User: How can a nanobody grip a surface where exposed hydrophobic side chains lie among charged ones? The target is an HTH merR-type domain-containing protein from Sphaerisporangium.

Target: MTRGAKAVVEATGVPRTTLMRWVEEGLLQPRPRGRGTPQEWPAAEVAIAVLLARLVAAGMHTAPAAAVARTVVAFGLDEVELGQGLTLKIAPPPI

Starting nanobody: QVQLQESGGGVVGPGGSLRLACAFSGRISPILIRAWFRQTPGEERDFVAAIDELTGAASYGDFVEGRFTITRDNAKNTVNLQMNFLKPEDTADYYCAAYVQDDDGDSETYWGQGTQVTVSS

In silico complex, binder last:
Amino acid sequence: MTRGAKAVVEATGVPRTTLMRWVEEGLLQPRPRGRGTPQEWPAAEVAIAVLLARLVAAGMHTAPAAAVARTVVAFGLDEVELGQGLTLKIAPPPI
Amino acid sequence: QVQLQESGGGVVGPGGSLRLACAFSGRISPILIRAWFRQTPGEERDFVAAIDELTGAASYGDFVEGRFTITRDNAKNTVNLQMNFLKPEDTADYYCAAYVQDDDGDSETYWGQGTQVTVSS
Repeated sequence: MTRGAKAVVEATGVPRTTLMRWVEEGLLQPRPRGRGTPQEWPAAEVAIAVLLARLVAAGMHTAPAAAVARTVVAFGLDEVELGQGLTLKIAPPPI
Repeated sequence: QVQLQESGGGVVGPGGSLRLACAFSGRISPILIRAWFRQTPGEERDFVAAIDELTGAASYGDFVEGRFTITRDNAKNTVNLQMNFLKPEDTADYYCAAYVQDDDGDSETYWGQGTQVTVSS
């Protein structure tokens, strides 16, 4: 199941220009598409984008937030230790 | 296909150290995350450590408590896990993993065969 960029903007709550900047920086990797085709977002990448948006909203810098978001979604984690003895606990998003 | 081979497991006393290595081979789409997991019989795999390939950032499971360090060597195409201050609770099969996104945007995790770490008094 994939989603278009409009659905991802709605799910993340960030402006489209912010979402596209994250893609340009390589922090989010929607389905690579040929010229002239609509961008597609696999479910895992949408989840990464949503978590990235949550982490940035909580004050994390974007690049570390993207790394955490991808790791959490890739492996289904509910917490990670960030080094220095600090642990991030990630609550499920509201229904 | 990516192939993963762990090494460096063994038997140590409590408080000891081991260094695990995972060698990656084969032709595949870029690896996005390289990781270590561990598993005891009858349990699901526990997350140990991961390194994000884009940023180099490392993440750890909460039980690590600063005792383990994941590093990568891109020239040798390996990832390593330095394990210090080992406890009997760290006894497990340790698996390396690679999270890959293919050209179609699908993601997949590849696993090694595991290397046993035993911490006994």

Expert: It must cover the nonpolar patches without burying unpartnered charges. All structures and outcomes here are computed, so real binding may differ. Numbering runs sequentially along each chain, with no antibody scheme. Each design alters the binder's baseline, the best sequence so far.

User: What does Leu32Trp/Asp52Val/Thr55Leu/Tyr99Trp do, across all three CDRs?

Expert: It is predicted to be strongly deleterious. The original residues touch target Arg70, Ala67, Ala63 and Ala74/Phe75, respectively. The variant has no reliable placement, so crowding by the tryptophans is only a guess.

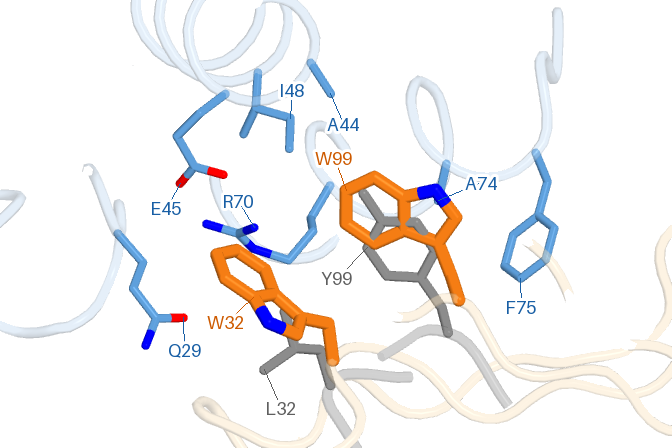
Tyr99Trp and Leu32Trp near target Arg70, Ala74 and Phe75, with old side chains gray, new ones orange and target residues blue. Each close-up shows one of several predicted models, with close polar atoms joined by dashes; the text follows the consensus of the predictions, so the two can differ.

User: And Leu32Phe/Ser59Tyr, in CDR1 and CDR2?

Expert: The pair is predicted to be deleterious. Phe32 adds target Gln29, and Tyr59, replacing a marginal contact, hydrogen-bonds to target Pro64's backbone. However, framework Phe47 and Glu65 lose target Thr71 and Glu81, perhaps displaced by the added bulk.

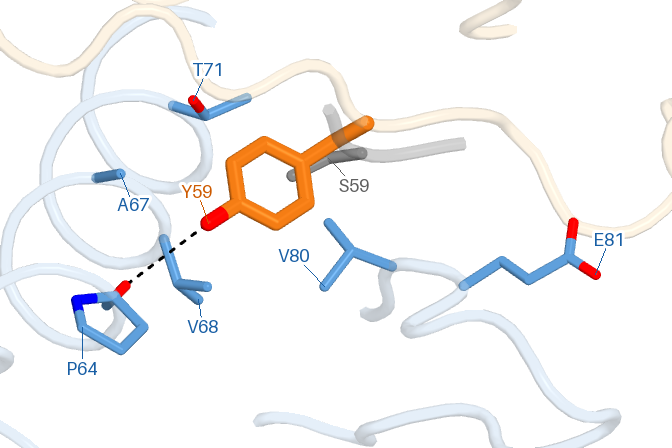
Ser59Tyr with target Pro64, Ala67 and Val68.

User: What about Ala57Phe/Gln101Lys, in CDR2 and CDR3?

Expert: This is predicted to be beneficial and becomes the baseline. Ala57 only grazes target Ala67, whereas phenylalanine covers the nonpolar helix face of Pro64, Ala67 and Val68. Lys101 keeps the hydrogen bond to target Gln29's backbone and adds another to that residue. Either change could be responsible.

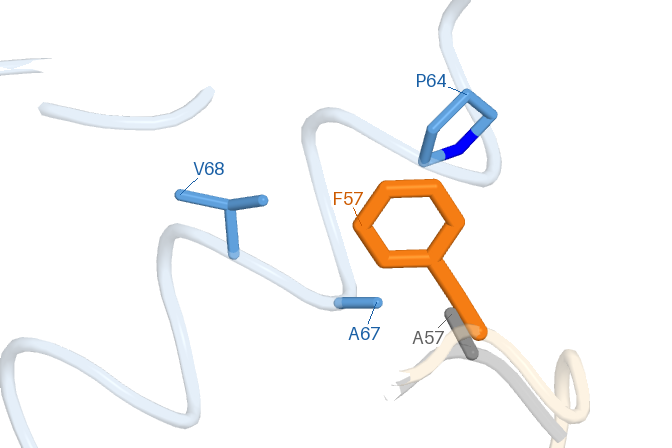
Ala57Phe with target Pro64, Ala67 and Val68.

User: Asp104Glu/Thr109Val, both in CDR3?

Expert: The predicted effect is neutral, so the baseline stays. Val109 settles against target Phe75, but binder Ile33 loses target Thr71. Either acid at 104 merely brushes target Arg31.

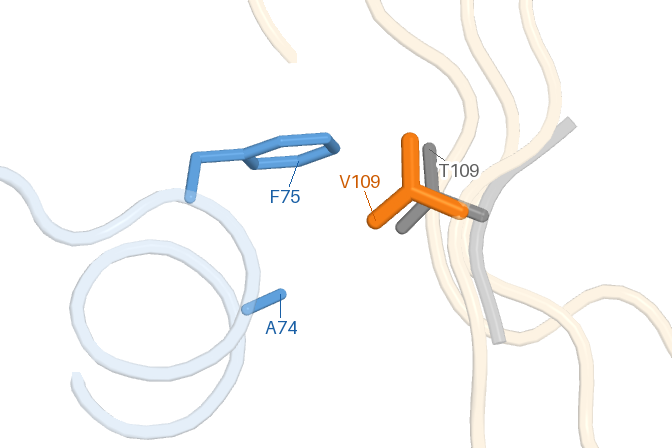
Thr109Val with target Ala74 and Phe75.

User: How does Ile33Val/Ser107Gly fare, in CDR1 and CDR3?

Expert: It is predicted to be neutral and is not kept. Valine retains target Arg70 and Phe75 but loses Thr71; position 107 stays out of contact. Salt bridges appear from Asp52 to target Arg70 and Lys101 to target Glu45, possibly offset by lost contacts with target Gly26 and Gln29.

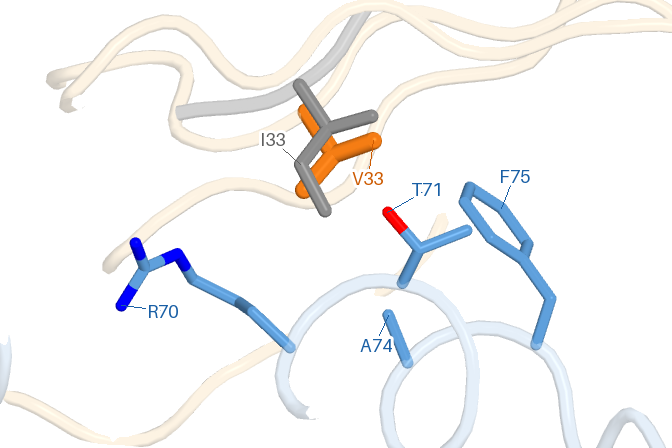
Ile33Val with target Arg70, Thr71 and Phe75.

User: Ile33Thr/Ser59Glu/Tyr99Asp/Asp106Asn?

Expert: A strongly deleterious effect is predicted, with no dependable pose. Residues touching target Phe75, Val80 and Ala74 become more polar, plausibly a poor match for nonpolar partners. CDR3's Asp106 also gives up the charge that pairs with target Arg31.

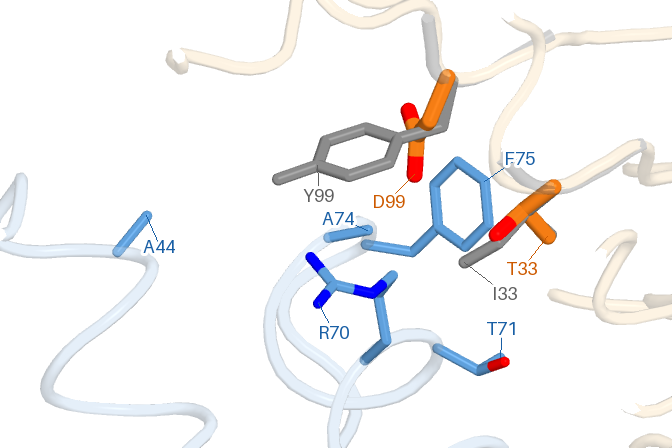
Ile33Thr and Tyr99Asp laid onto the baseline pose, near target Ala74 and Phe75.

User: And Asp52Asn/Tyr99Phe/Asp104Glu?

Expert: These are predicted to be strongly deleterious. Positions 52 and 99 still touch target Ala67 and Ala74, Glu104 gains a backbone hydrogen bond to target Arg31, and Lys101 loses one bond to target Gln29. The contacts do not explain so large a drop.

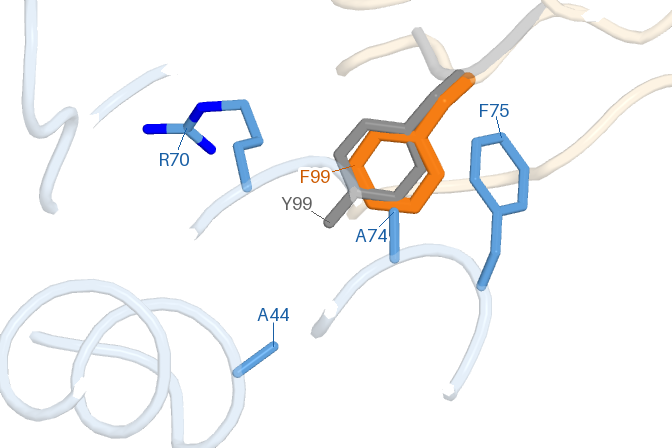
Tyr99Phe with target Arg70, Ala74 and Phe75.

User: What if CDR1's position 30 joins in, as Pro30Gly/Ile33Val/Ser107Gly?

Expert: The combination is predicted to be beneficial, and all three carry forward. Val33 again sheds target Thr71, both salt bridges reappear, and Ala97 meets target Phe75. Only Pro30Gly separates this from the neutral design. Neither residue at 30 makes steady contact, so glycine may help by freeing the loop.

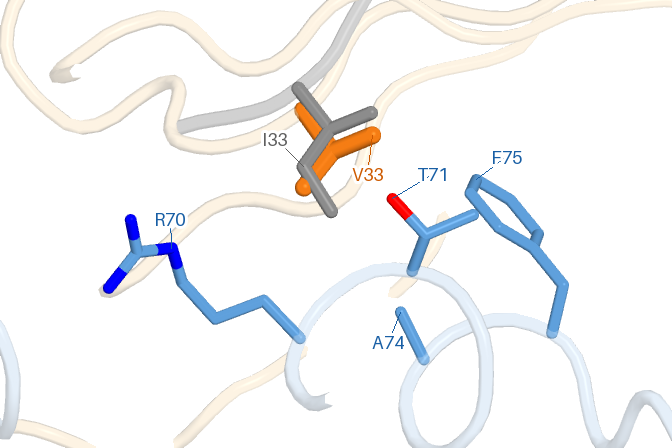
Ile33Val with target Arg70, Thr71 and Phe75.

User: Leu54Phe/Asp104Glu/Gly105Gln, in CDR2 and CDR3?

Expert: This design is predicted to be deleterious. Leu54 lies on target Gly26 and Leu27; phenylalanine trades Leu27 for charged Glu25. Positions 104 and 105 gain nothing, while Asp106's bridge to target Arg31 and some packing around target Phe75 disappear.

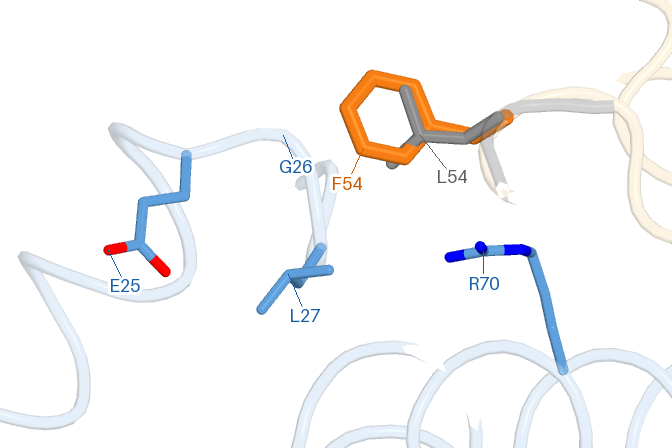
Leu54Phe with target Glu25, Gly26 and Leu27.

User: What about Ser59Thr/Asp104Glu/Glu108Tyr/Thr109Val?

Expert: Predicted to be beneficial, this becomes the baseline. Threonine's extra methyl turns a glancing contact into packing against Val80 in the target's strand. Glu104 and Val109 preserve contacts with target Arg31 and Phe75, and CDR3's position 108 has no steady partner. The changes at 104 and 109 were neutral earlier, which tentatively points to 59 or 108.

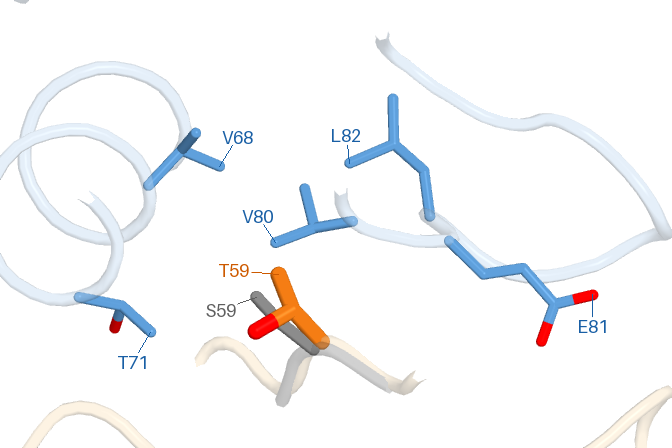
Ser59Thr with target Val68, Val80 and Glu81.

User: Leu54Phe/Lys101Gln/Gly105Ser?

Expert: The prediction is deleterious. Ser105 gains a backbone hydrogen bond to target Arg31, but uncharged Gln101 loses the bonds to target Glu45 and Gln29. Phe54 again leaves target Leu27, and Asp52's salt bridge breaks.

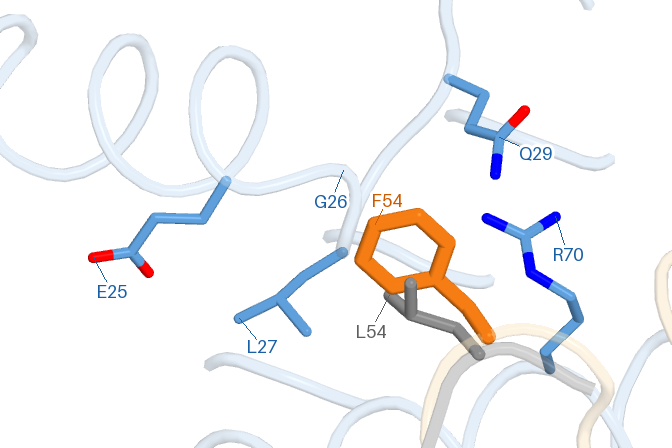
Leu54Phe with target Glu25, Gly26 and Leu27.

User: And Tyr99Trp/Asp106Gly, within CDR3?

Expert: Together they are predicted to be deleterious. Tryptophan extends from target Ala74 to Ala44, Arg70 and Phe75, but glycine cannot pair with target Arg31. The lost salt bridge may outweigh the wider packing.

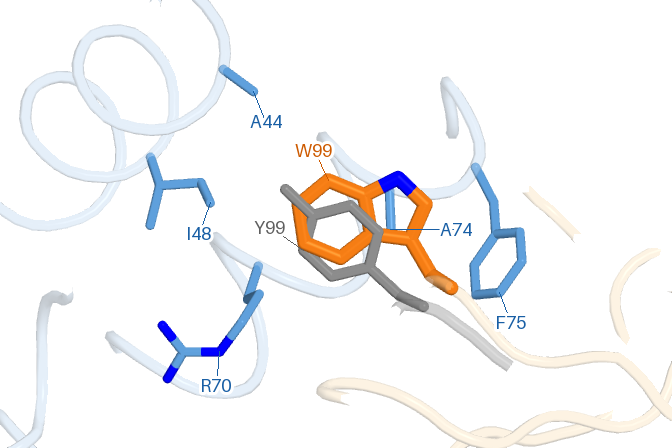
Tyr99Trp with target Ala44, Arg70, Ala74 and Phe75.

User: How about Glu53Asp/Leu54Phe/Lys101Arg?

Expert: It is predicted to be deleterious. CDR2's position 53 has no steady contact either way, and Phe54 keeps target Leu27 while adding Glu25. Arg101 preserves lysine's bonds but brings its charge near target Arg70, suggesting repulsion.

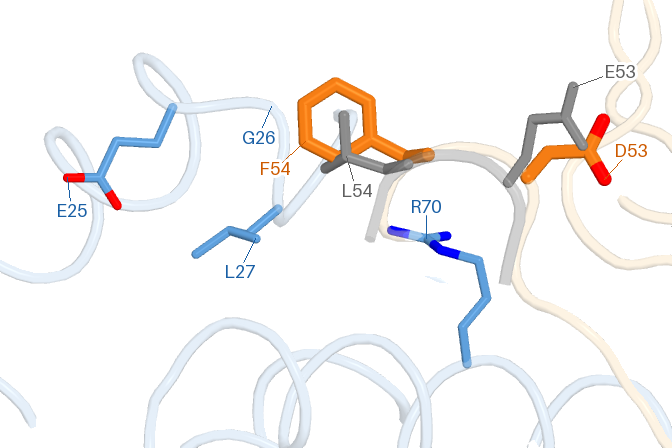
Leu54Phe and Glu53Asp near target Glu25, Gly26 and Leu27.

User: Leu32Ile/Val33Leu/Asp106Asn?

Expert: These changes are predicted to be deleterious. Ile32 loses target Gln29, and Leu33 reaches nothing beyond valine's partners. Asn106 leaves target Arg31 and Asp52's bridge to target Arg70 vanishes, so lost charge pairing is a plausible cause.

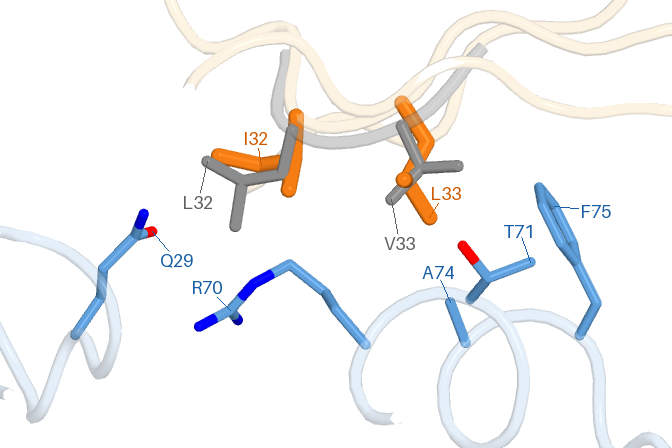
Val33Leu and Leu32Ile near target Gln29, Arg70 and Phe75.

User: What follows from Ala50Arg/Leu54Lys/Phe57Leu/Glu104Asn?

Expert: The effect is predicted to be strongly deleterious, and the binder docks differently. CDR2's Ala50 only skims target Thr71; arginine instead hydrogen-bonds to the backbone of target Val73 and Ala74. Positions 54, 57 and 104 all lose their partners. Arginine may not fit the original arrangement.

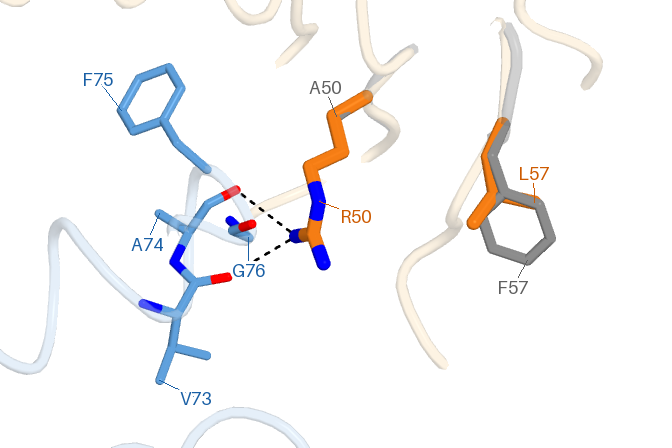
Ala50Arg and Phe57Leu, with the old binder laid onto the new pose and target Val73, Ala74 and Phe75 drawn.

User: Leu32Ile/Ala35Tyr/Asp106Pro?

Expert: This is predicted to be strongly deleterious, without a trustworthy pose. CDR1's Ala35 sits against target Phe75, where tyrosine may lack room. Proline removes the charge facing target Arg31, and isoleucine reshapes the residue beside target Gln29 and Arg70.

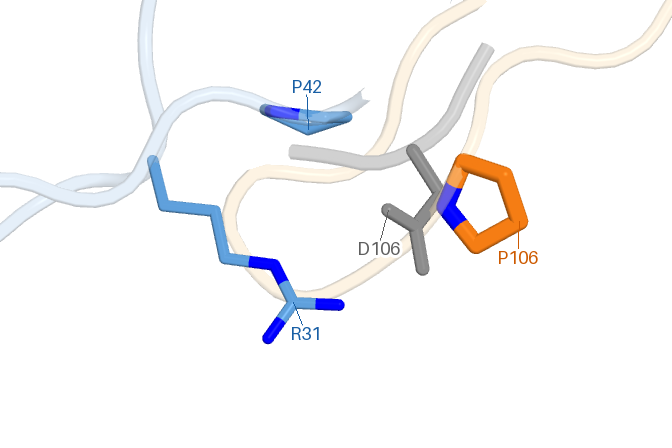
Asp106Pro laid onto the baseline pose, near target Arg31 and Pro42.

User: And Ala50Pro/Asp52Tyr/Thr59Ile, all in CDR2?

Expert: The trio is predicted to be strongly deleterious. Pro50 presses on target Thr71, Tyr52 replaces the salt bridge to target Arg70 with a hydrogen bond, and Ile59 moves from target Val80 to Val68. Binder residues 54, 55 and 57 each lose a contact, suggesting a disturbed loop.

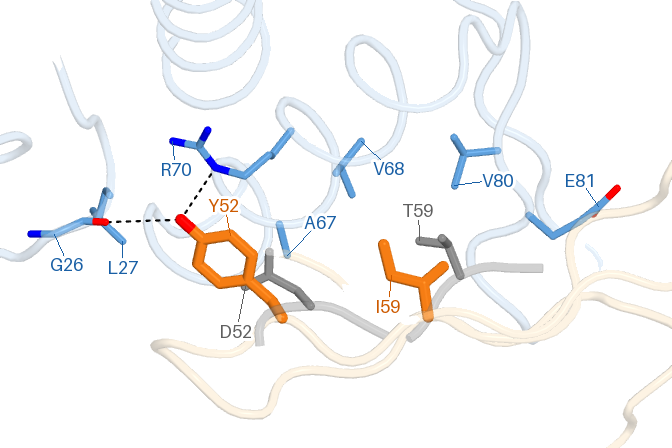
Asp52Tyr and Thr59Ile near target Ala67, Val68, Arg70 and Val80.

User: Ala50Ser/Thr55Ile/Ala97Met/Lys101Asn?

Expert: A strongly deleterious result is predicted. Ser50 remains marginal, Ile55 adds target Pro64, and CDR3's Met97 touches target Phe75 as alanine does. Short, uncharged Asn101 loses the bonds to target Gln29 and Glu45, and Asp52's bridge goes too, losses that may outweigh the added packing.

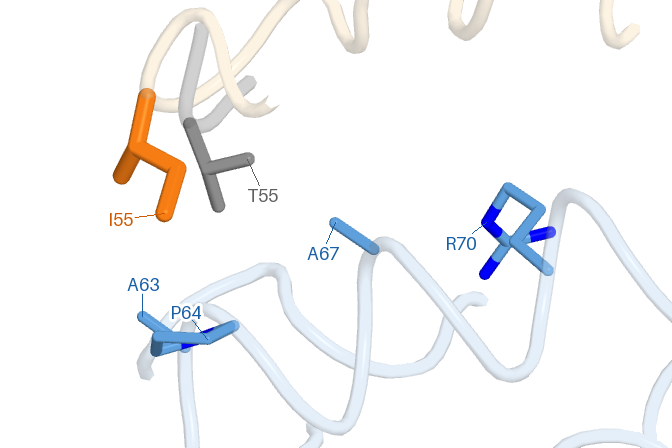
Thr55Ile with target Ala63 and Pro64.

User: What about Val33Ser/Leu54Thr/Tyr99Val/Val109Met?

Expert: This is predicted to be strongly deleterious. Ser33 loses target Arg70 and nearly lets go of Phe75, while Thr54 trades target Leu27 for a hydrogen bond to Gly26's backbone. Val99 shifts from target Ala74 to Phe75, which position 109 still touches. Thinner hydrophobic cover and the loss of Asp52's bridge could both contribute.

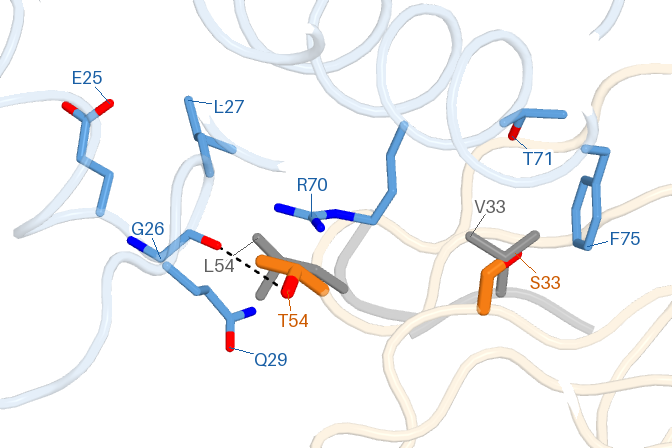
Leu54Thr and Val33Ser near target Gly26, Leu27, Arg70 and Phe75.

User: Which design is best overall, and what does this target want?

Expert: The best carries Pro30Gly/Ile33Val/Ala57Phe/Ser59Thr/Gln101Lys/Asp104Glu/Ser107Gly/Glu108Tyr/Thr109Val. It is predicted to be far better than the start, with a confidently modelled interface.

Its sequence: QVQLQESGGGVVGPGGSLRLACAFSGRISGILVRAWFRQTPGEERDFVAAIDELTGFATYGDFVEGRFTITRDNAKNTVNLQMNFLKPEDTADYYCAAYVKDDEGDGYVYWGQGTQVTVSS

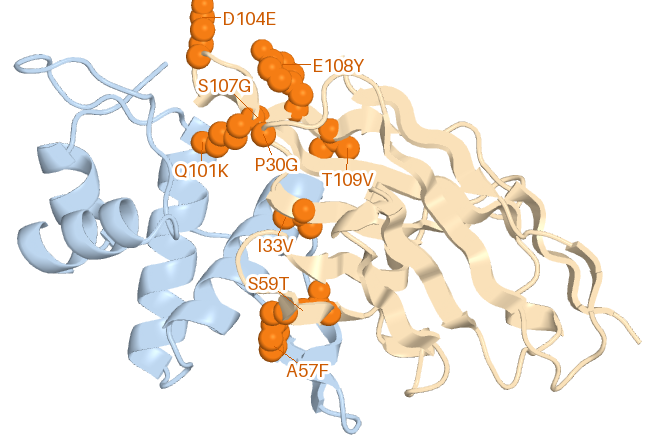
The whole final complex, target pale blue and binder pale orange, with side chains that differ from the start as orange spheres.

The predictions favor compact nonpolar residues at binder positions 33, 35, 97 and 109 around target Phe75, with framework Phe37 and Phe47 covering target Leu77. They favor an aromatic at 57 over target Pro64, Ala67 and Val68, leucines at 32 and 54, threonine at 59 against target Val80, and tyrosine at 99 beside target Ala74. Glycine is preferred at 30, and Tyr60 pairs backbones with target Glu81.

Complementary charges complete the modelled interface: binder Asp52, Lys101 and Asp106 meet target Arg70, Glu45 and Arg31, respectively.

The predictions discourage removing those charges, adding bulk at 35 or 50, and placing polar residues at 33 or 54. Since the changes come in groups, most of these individual preferences remain inferences.